# Mutating a nanobody against a Nannocystis hemerythrin domain-containing protein

The nanobody covers a mostly helical surface on a hemerythrin domain-containing protein from Nannocystis, where two stretches of the chain bring hydrophobic and charged side chains together. All structures and binding effects here are computed, not measured.

Target sequence: MASIVDHLREEHERLRHSVRCLYSIAAGVDPQQQFYQLLCQYTAYARAEERILYSYMLHVRHLRERAVQGLEEHEQLDALFCRAEQTPCGCARWNATVRQLCERMSRHLREEERSLFELARTALTGQEAAGLGICFVAERTRVYRDLVHLKETTGPNPR

Starting nanobody: QVQLQESGGGLVQPGGSLRLSCAASGSTSSIIWMGWYRQVPGKERELVATILILDVTIFADSARGRFTISRGNAKNTVYLQMNNLKPEDTAVYYCWSIESRYKLVDTWGQGTQVTVSS

Structure prediction before any mutation:
Amino acid sequence: MASIVDHLREEHERLRHSVRCLYSIAAGVDPQQQFYQLLCQYTAYARAEERILYSYMLHVRHLRERAVQGLEEHEQLDALFCRAEQTPCGCARWNATVRQLCERMSRHLREEERSLFELARTALTGQEAAGLGICFVAERTRVYRDLVHLKETTGPNPR
Amino acid sequence: QVQLQESGGGLVQPGGSLRLSCAASGSTSSIIWMGWYRQVPGKERELVATILILDVTIFADSARGRFTISRGNAKNTVYLQMNNLKPEDTAVYYCWSIESRYKLVDTWGQGTQVTVSS
């Protein structure tokens, strides 16, 4: 049975793929659509990770500090996404913000893989880790669906 | 705003059983976790048991095997069934919840005393 760490690894790989697509800015690639895809994937991931894993860790003394660090890293990423949304797509400022966002995202993912995953693995029984994994997938799916539904009902952002 | 109301505490002999209940009211649709913590005077509150969405449960080592946690038909009520109680289970038991609305916001009940007399 897949654990929450297994699901987070899978999500990290999907996020890395989206970061690579956006960061390369290849000819013929729609940067606005790639940015929106990353925003939805990240938001669903971050909210689910906070709600399912970090919330548990905040209530376990030796895990609390790592959860606080993760929440702070998510706040920084949230702010970069917000700043990019407020900037015309494709301009020099937007490109710089997206580069910073992608670099910060990549660092965040690496830090979790090096520290958070081992702490979670040692703190949870196999059954607990599998149960949290199911909850993480459910919450991420719910948040992602709501984000995409909202976009479908309101249409693309105006130019 | 979520509000939590505990009931079911009391005095019980060692080896006995007790069932705690916690009813949530108010803006309950965003609750992710509900559960029970306990506190012995002079010590930090410690987790006893929690129940997450899809009825996934986590127990402290001291509770595993002896306690069960379940959700009522209305979903806004959580029960802690405590069996084979021991004197070291004596504490104030707090209902607790976490919501997903904004940043993680936790809410605590007023507490209910459980006393296991030797």

Numbering is sequential along each chain and follows no antibody scheme. Each mutant is made from, and compared with, the incumbent, the best design so far.

## L54I

Binder Leu54, in CDR2, only grazes target Ile134 and Ala138. With isoleucine there, predicted affinity decreases sharply. The model cannot place the mutant reliably, and the faint original contacts do not explain so large a loss. Branching next to the backbone may disturb the loop.

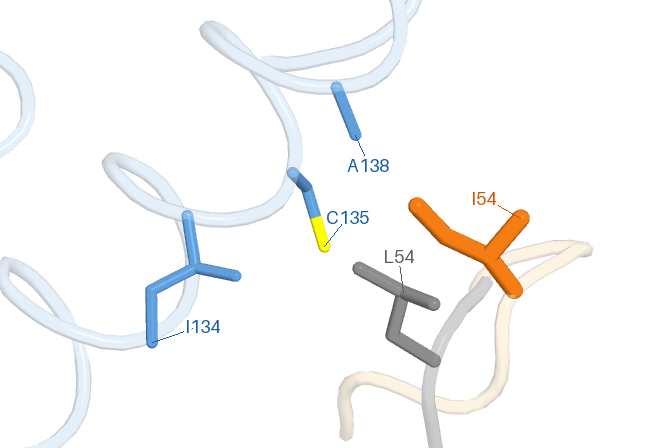
L54I near target Ile134, Cys135 and Ala138, with the old side chain gray, the new one orange and target residues blue. Each close-up shows one of several predicted models, with close polar atoms joined by dashes; some don't hold up in repeat predictions, and the text doesn't count them.

## W33F/D106G

Binder Trp33 in CDR1 hydrogen-bonds to target Ser55 and the Arg51 backbone and rests against Tyr56 and Leu132, while Asp106 in CDR3 brushes target His59. The mutant is predicted to bind worse. No dependable pose emerges. Phenylalanine lacks the indole's hydrogen-bond donor and glycine may loosen CDR3, so either could be responsible.

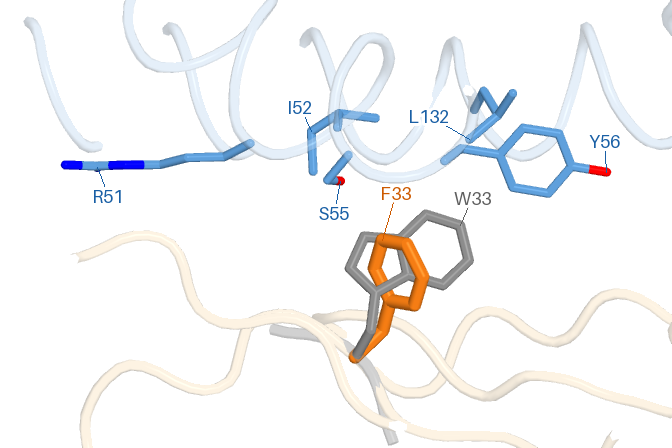
W33F among target Arg51, Ser55, Tyr56 and Leu132.

## F59L

Binder Phe59 in CDR2 has only marginal contact with target Glu128. Predicted binding is essentially unchanged by leucine. The new side chain is just as peripheral, which suggests that the ring contributes little.

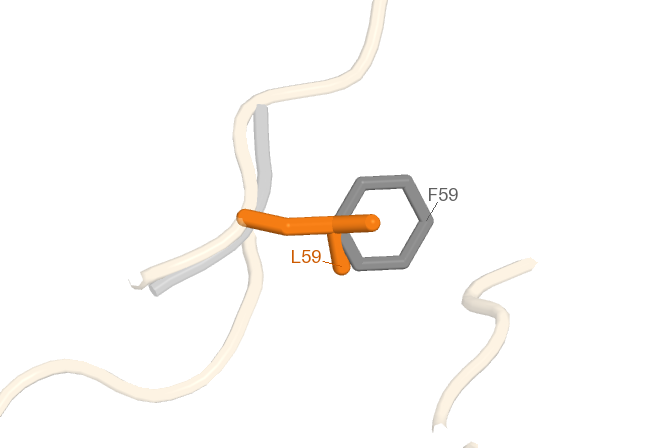
F59L, with no target residue near enough to draw.

## L52F/L54I

Binder Leu52 in CDR2 lies against target Ile52 and Cys135, and binder Leu54 skims Ile134 and Ala138. By the model, this mutant is less likely to bind. Its placement is too uncertain to read contacts from. L54I is already unfavorable alone, so the loss cannot be pinned on phenylalanine.

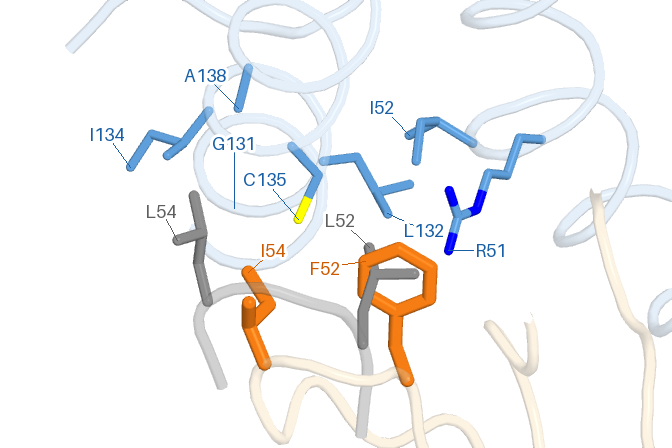
L52F/L54I beside target Ile52, Ile134, Cys135 and Ala138.

## I58Y

Binder Ile58 in CDR2 nestles among target Tyr56, Glu128 and Leu132. Predicted binding is much weaker with tyrosine. The model finds no convincing arrangement, perhaps because a long, rigid ring cannot fit the space that isoleucine fills.

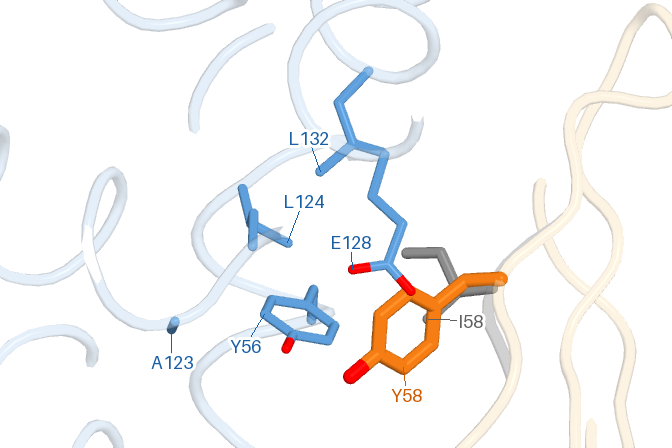
I58Y laid onto the earlier design's pose, near target Tyr56, Leu124, Glu128 and Leu132.

## D106S

Binder Asp106, at the fringe of target His59, becomes serine. Predicted affinity holds about level. Serine touches the histidine just as lightly, so the negative charge appears dispensable.

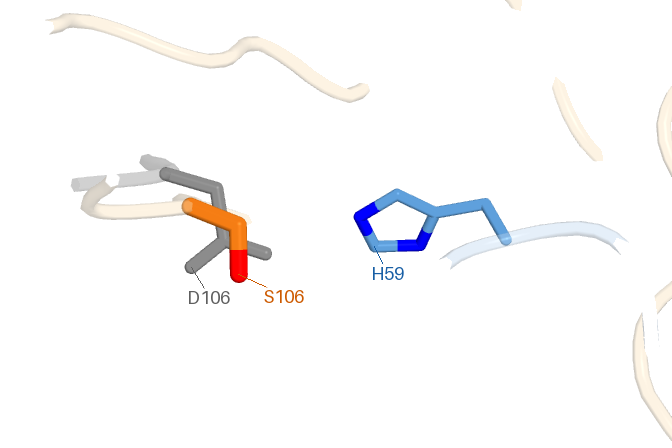
D106S next to target His59.

## F59Y

This mutation adds a hydroxyl to binder Phe59, which scarcely reaches target Glu128. The mutant is predicted to bind about as well as the starting nanobody, which remains the incumbent. Tyrosine gains no closer contact, consistent with a side chain that lies mostly outside the interface.

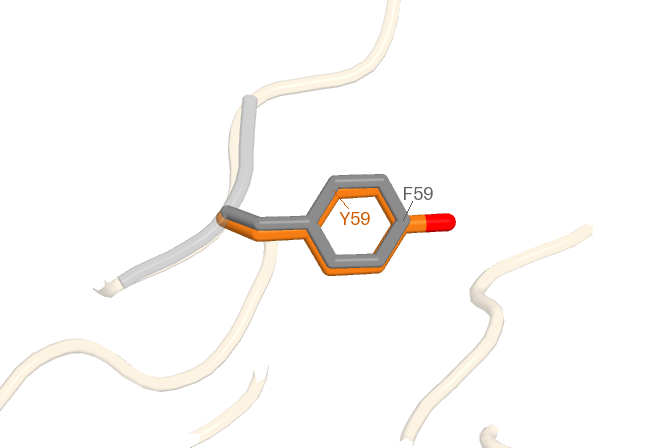
F59Y, with no target residue within drawing distance.

## I53F/L54Y

In CDR2, binder Ile53 leans on target Cys135, and Leu54 hardly meets target Ile134 and Ala138. Predicted affinity increases, and the mutant becomes the incumbent.

Phe53 contacts target Ile52 as well as Cys135, and Tyr54 settles onto Ile134 and Ala138. Elsewhere, binder Ser100 gains a hydrogen bond to target Arg51. The larger rings probably cover this hydrophobic patch more fully, though neither mutation can be credited alone.

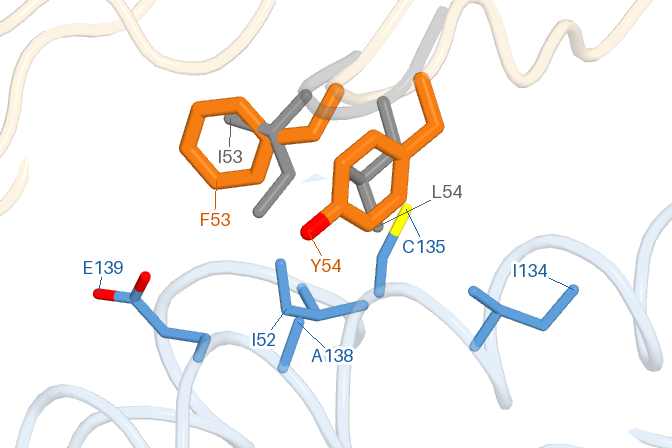
I53F/L54Y with target Ile52, Ile134, Cys135, Ala138 and Glu139.

## S100D

Binder Ser100 in CDR3 touches target Arg51 and hydrogen-bonds to it. With aspartate, predicted binding is stronger, and the mutation is carried forward.

Asp100 forms a salt bridge with Arg51, and this pairing of opposite charges is the likely gain. Other contacts shift too: binder Tyr54 trades target Ile134 for Ile52 and Cys135, binder Trp33 loses its bond to the Arg51 backbone but presses on Ser55, and binder Ile58 leaves Leu132.

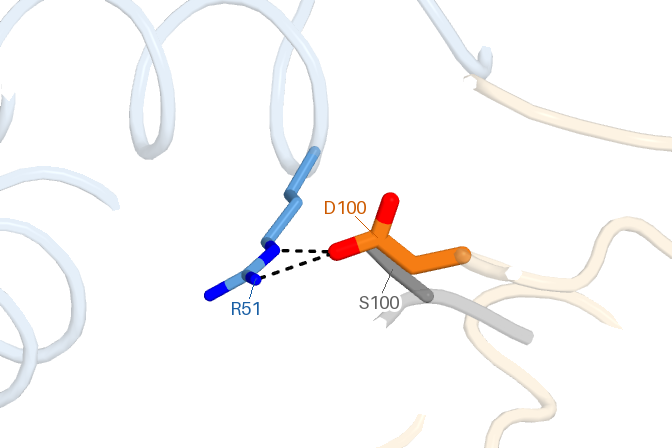
S100D beside target Arg51.

## I98V/D106S

In the incumbent's CDR3, Ile98 contacts target Ser55 and His59, and Asp106 now also rests on His59. The double mutant is predicted to bind better and takes over as incumbent.

Val98 keeps only the His59 contact, Ser106 just grazes that residue, and binder Ile58 picks up target Leu124. The thinner local contacts do not explain the gain. D106S alone is neutral in the starting nanobody, which hints at a role for valine, but the background differs.

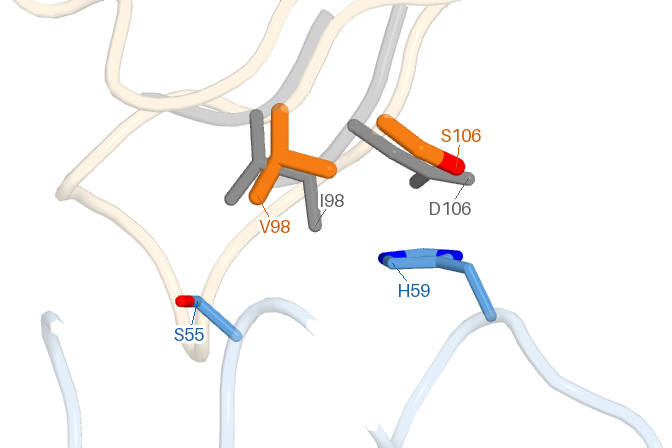
I98V/D106S with target Ser55 and His59.

## Y54L/D100M

Binder Tyr54 covers target Ile52, Cys135 and Ala138 and now hydrogen-bonds to Glu139, while binder Asp100 pairs with Arg51. Replacing both decreases predicted affinity.

Leu54 retains only Cys135, and Met100 lies against target Glu50 and Arg51 with no salt bridge. Binder Val56 and Leu104 also lose some packing. The missing ring, the missing charge or both could account for the decline.

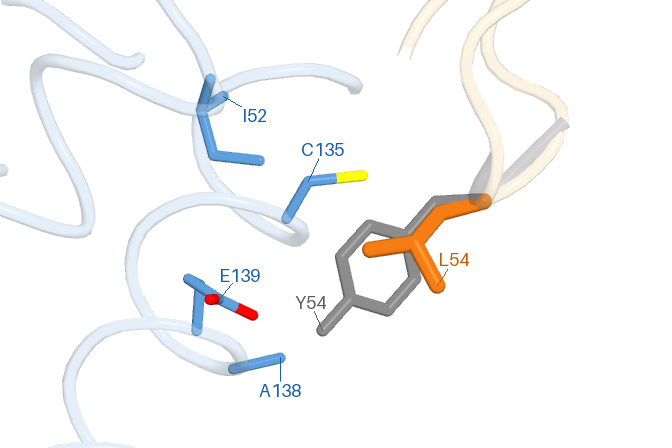
Y54L near target Ile52, Cys135, Ala138 and Glu139.

## L52N

Binder Leu52, by now resting only on target Cys135, becomes asparagine. The model rates this mutant more likely to bind, making it the incumbent.

Asn52 makes only glancing contact with target Leu132 and Cys135. Binder Val98 loses target His59, and binder Leu104 loses target Tyr54, so the contacts offer no explanation. A small polar residue might better suit the loop's shape or its exposure to water.

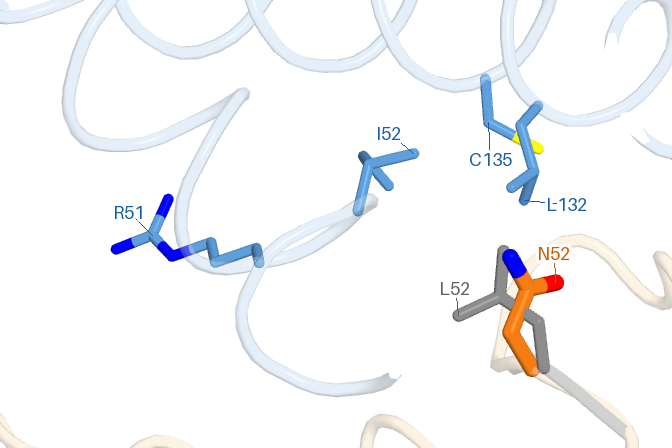
L52N among target Arg51, Ile52, Leu132 and Cys135.

## W33S/N52D

Binder Trp33 hydrogen-bonds to target Ser55 and spreads over Ser55, Tyr56 and Leu132, whereas binder Asn52 skirts Leu132 and Cys135. The mutant is far less likely to bind, by the model.

Ser33 hardly reaches Ser55, Asp52 stays peripheral, and binder Leu47 and Thr50 both come away from target Tyr56. Removing the indole probably leaves a cavity, and the new charge near hydrophobic residues may add to the cost.

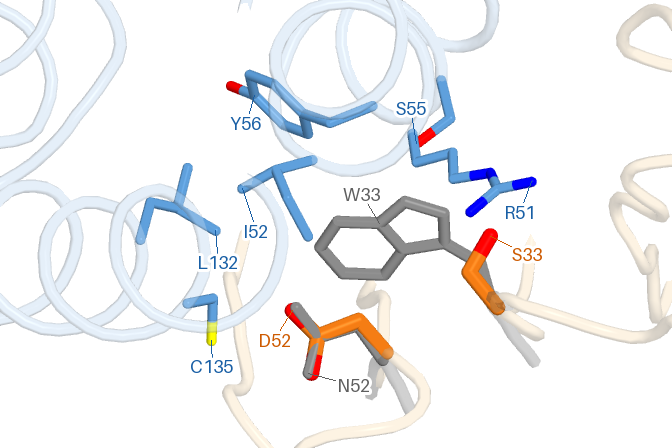
W33S/N52D with target Ser55, Tyr56, Leu132 and Cys135.

## I58P/D100S

Binder Ile58 sits against target Tyr56, Leu124 and Glu128, and binder Asp100 holds the salt bridge to Arg51. Predicted affinity decreases steeply for the pair.

Pro58 contacts only target Leu132, Ser100 merely brushes Arg51, and binder Thr50 loses Tyr56. New hydrogen bonds from binder Trp33 and Trp96 evidently do not compensate. Proline may distort the backbone, but its effect cannot be separated from that of the lost charge.

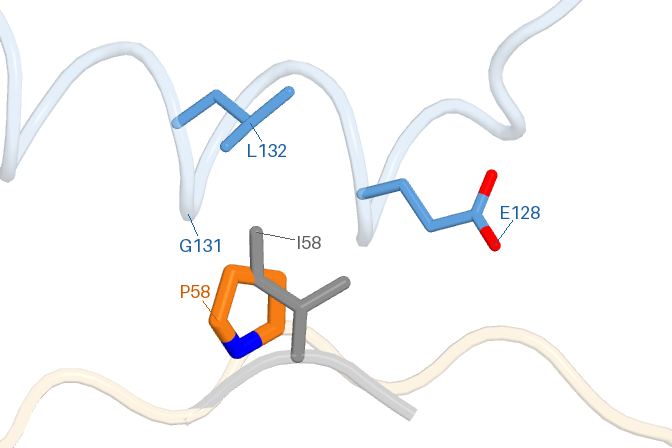
I58P, with the old binder laid onto the new pose, near target Glu128, Gly131 and Leu132.

## Y54D/L104K

Binder Tyr54 engages target Ile52, Cys135, Ala138 and Glu139, and Leu104 in CDR3 touches target Ser55, Leu58 and Leu71. Predicted binding hardly changes, and the incumbent stays.

Asp54 keeps only Cys135. Lys104 exchanges Leu71 for target Glu50 and adds a backbone hydrogen bond to His59. Lysine near an acidic residue might offset the lost ring, or Tyr54 may matter less than its contacts suggest.

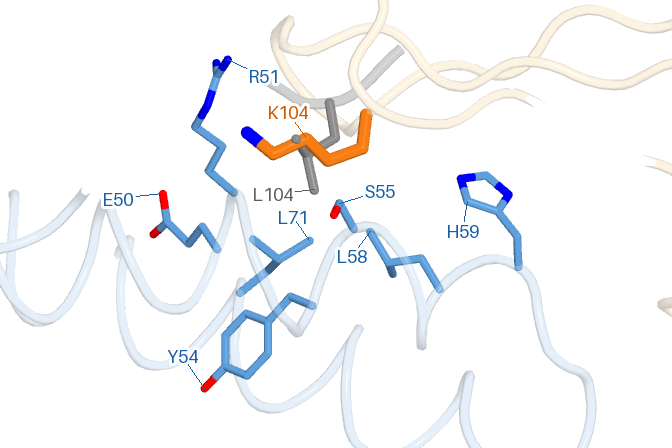
L104K among target Glu50, Ser55, Leu58, His59 and Leu71.

## W33M

Methionine replaces binder Trp33, which bonds to target Ser55 and also covers Tyr56 and Leu132. By the model, the mutant is about as likely to bind, and it is not carried forward.

Met33 still lies against Ser55 and Tyr56, without the hydrogen bond, while binder Ile58 takes up Leu132. Flexible hydrophobic bulk may be enough here. Serine would be too small and phenylalanine perhaps the wrong shape, though both come with a second mutation.

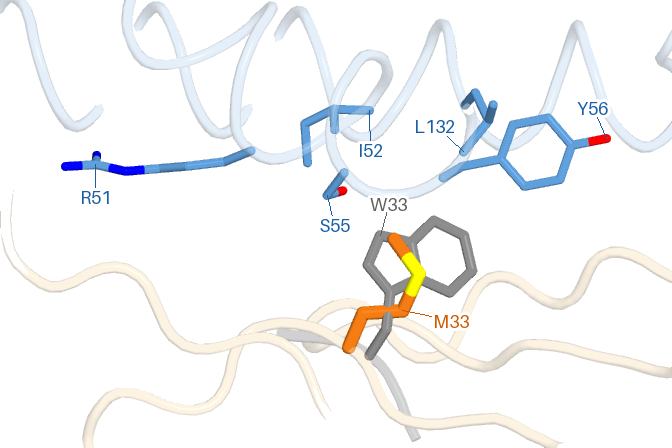
W33M beside target Ser55, Tyr56 and Leu132.

## I58D

Binder Ile58, in contact with target Tyr56, Leu124 and Glu128, becomes aspartate. This mutant is predicted to bind far worse.

Asp58 gains a hydrogen bond to Tyr56 and a salt bridge to target Arg61, but sits close to the negative Glu128. Binder Asp100 likewise ends up near target Glu50, and binder Trp33, Leu47 and Thr50 lose packing. Repulsion and lost hydrophobic contact probably outweigh the new polar bonds.

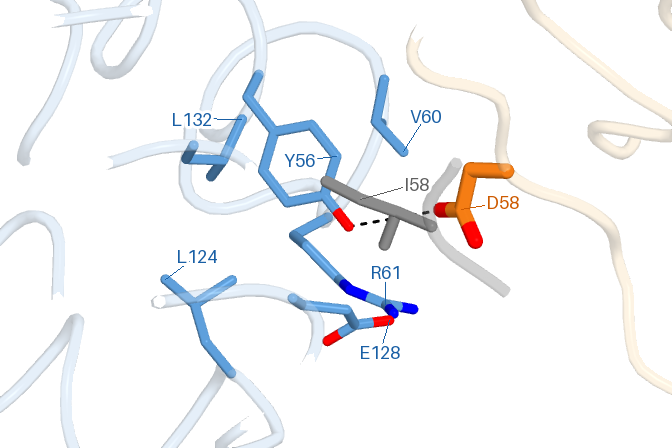
I58D with target Tyr56, Arg61, Leu124 and Glu128.

## L104R

Arginine replaces binder Leu104, which rests on target Ser55, Leu58 and Leu71. Predicted affinity stays about the same, so leucine is retained.

Like lysine, Arg104 swaps Leu71 for target Glu50 and makes a backbone hydrogen bond to His59. Packing on His59 passes from binder Tyr37 to Val98. These exchanges seem to balance, perhaps because arginine's aliphatic stem can stand in for leucine.

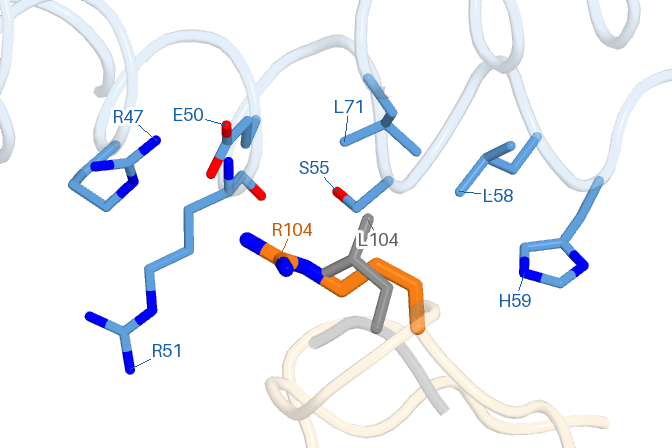
L104R near target Glu50, Ser55, Leu58, His59 and Leu71.

## The final design: L52N/I53F/L54Y/I98V/S100D/D106S

The best design overall is the incumbent established by L52N. It is predicted to bind far better than the starting nanobody, and its interface is modelled with confidence.

Final sequence: QVQLQESGGGLVQPGGSLRLSCAASGSTSSIIWMGWYRQVPGKERELVATINFYDVTIFADSARGRFTISRGNAKNTVYLQMNNLKPEDTAVYYCWSVEDRYKLVSTWGQGTQVTVSS

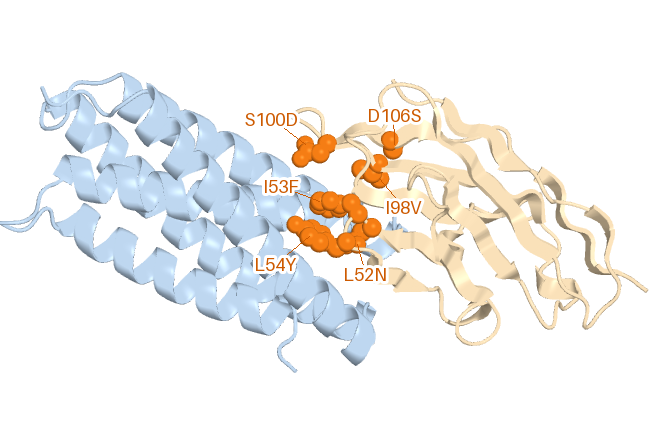
The whole final complex, with the target pale blue, the binder pale orange and side chains that differ from the start as orange spheres.

## What this target wants from a binder

The predictions favor a hydrophobic center around target Tyr56. Binder position 58 does best with isoleucine, and position 33 suits a large nonpolar side chain, either tryptophan or methionine. Nearby, the aromatic pair Phe53 and Tyr54 is favored over the target's Ile52, Cys135 and Ala138 patch, and asparagine is preferred to leucine at binder position 52.

Around that center, the predictions favor complementary charge, most clearly binder Asp100 against target Arg51. In the final model, framework Glu44 and Arg64 pair with target Arg61 and Glu128, and binder Tyr37, Trp96 and Ser106 gather around target His59, with Ser106 now hydrogen-bonded to it. Positions 37, 44, 64 and 96 remain untested. Val98 and Ser106 are favored as a pair, while binder position 59 tolerates leucine or tyrosine and 104 tolerates a long basic side chain.

The predictions argue against tyrosine or aspartate at 58 and isoleucine at 54. They also disfavor proline at 58, serine or phenylalanine at 33 and removal of the charge at 100, although that evidence rests largely on double mutants.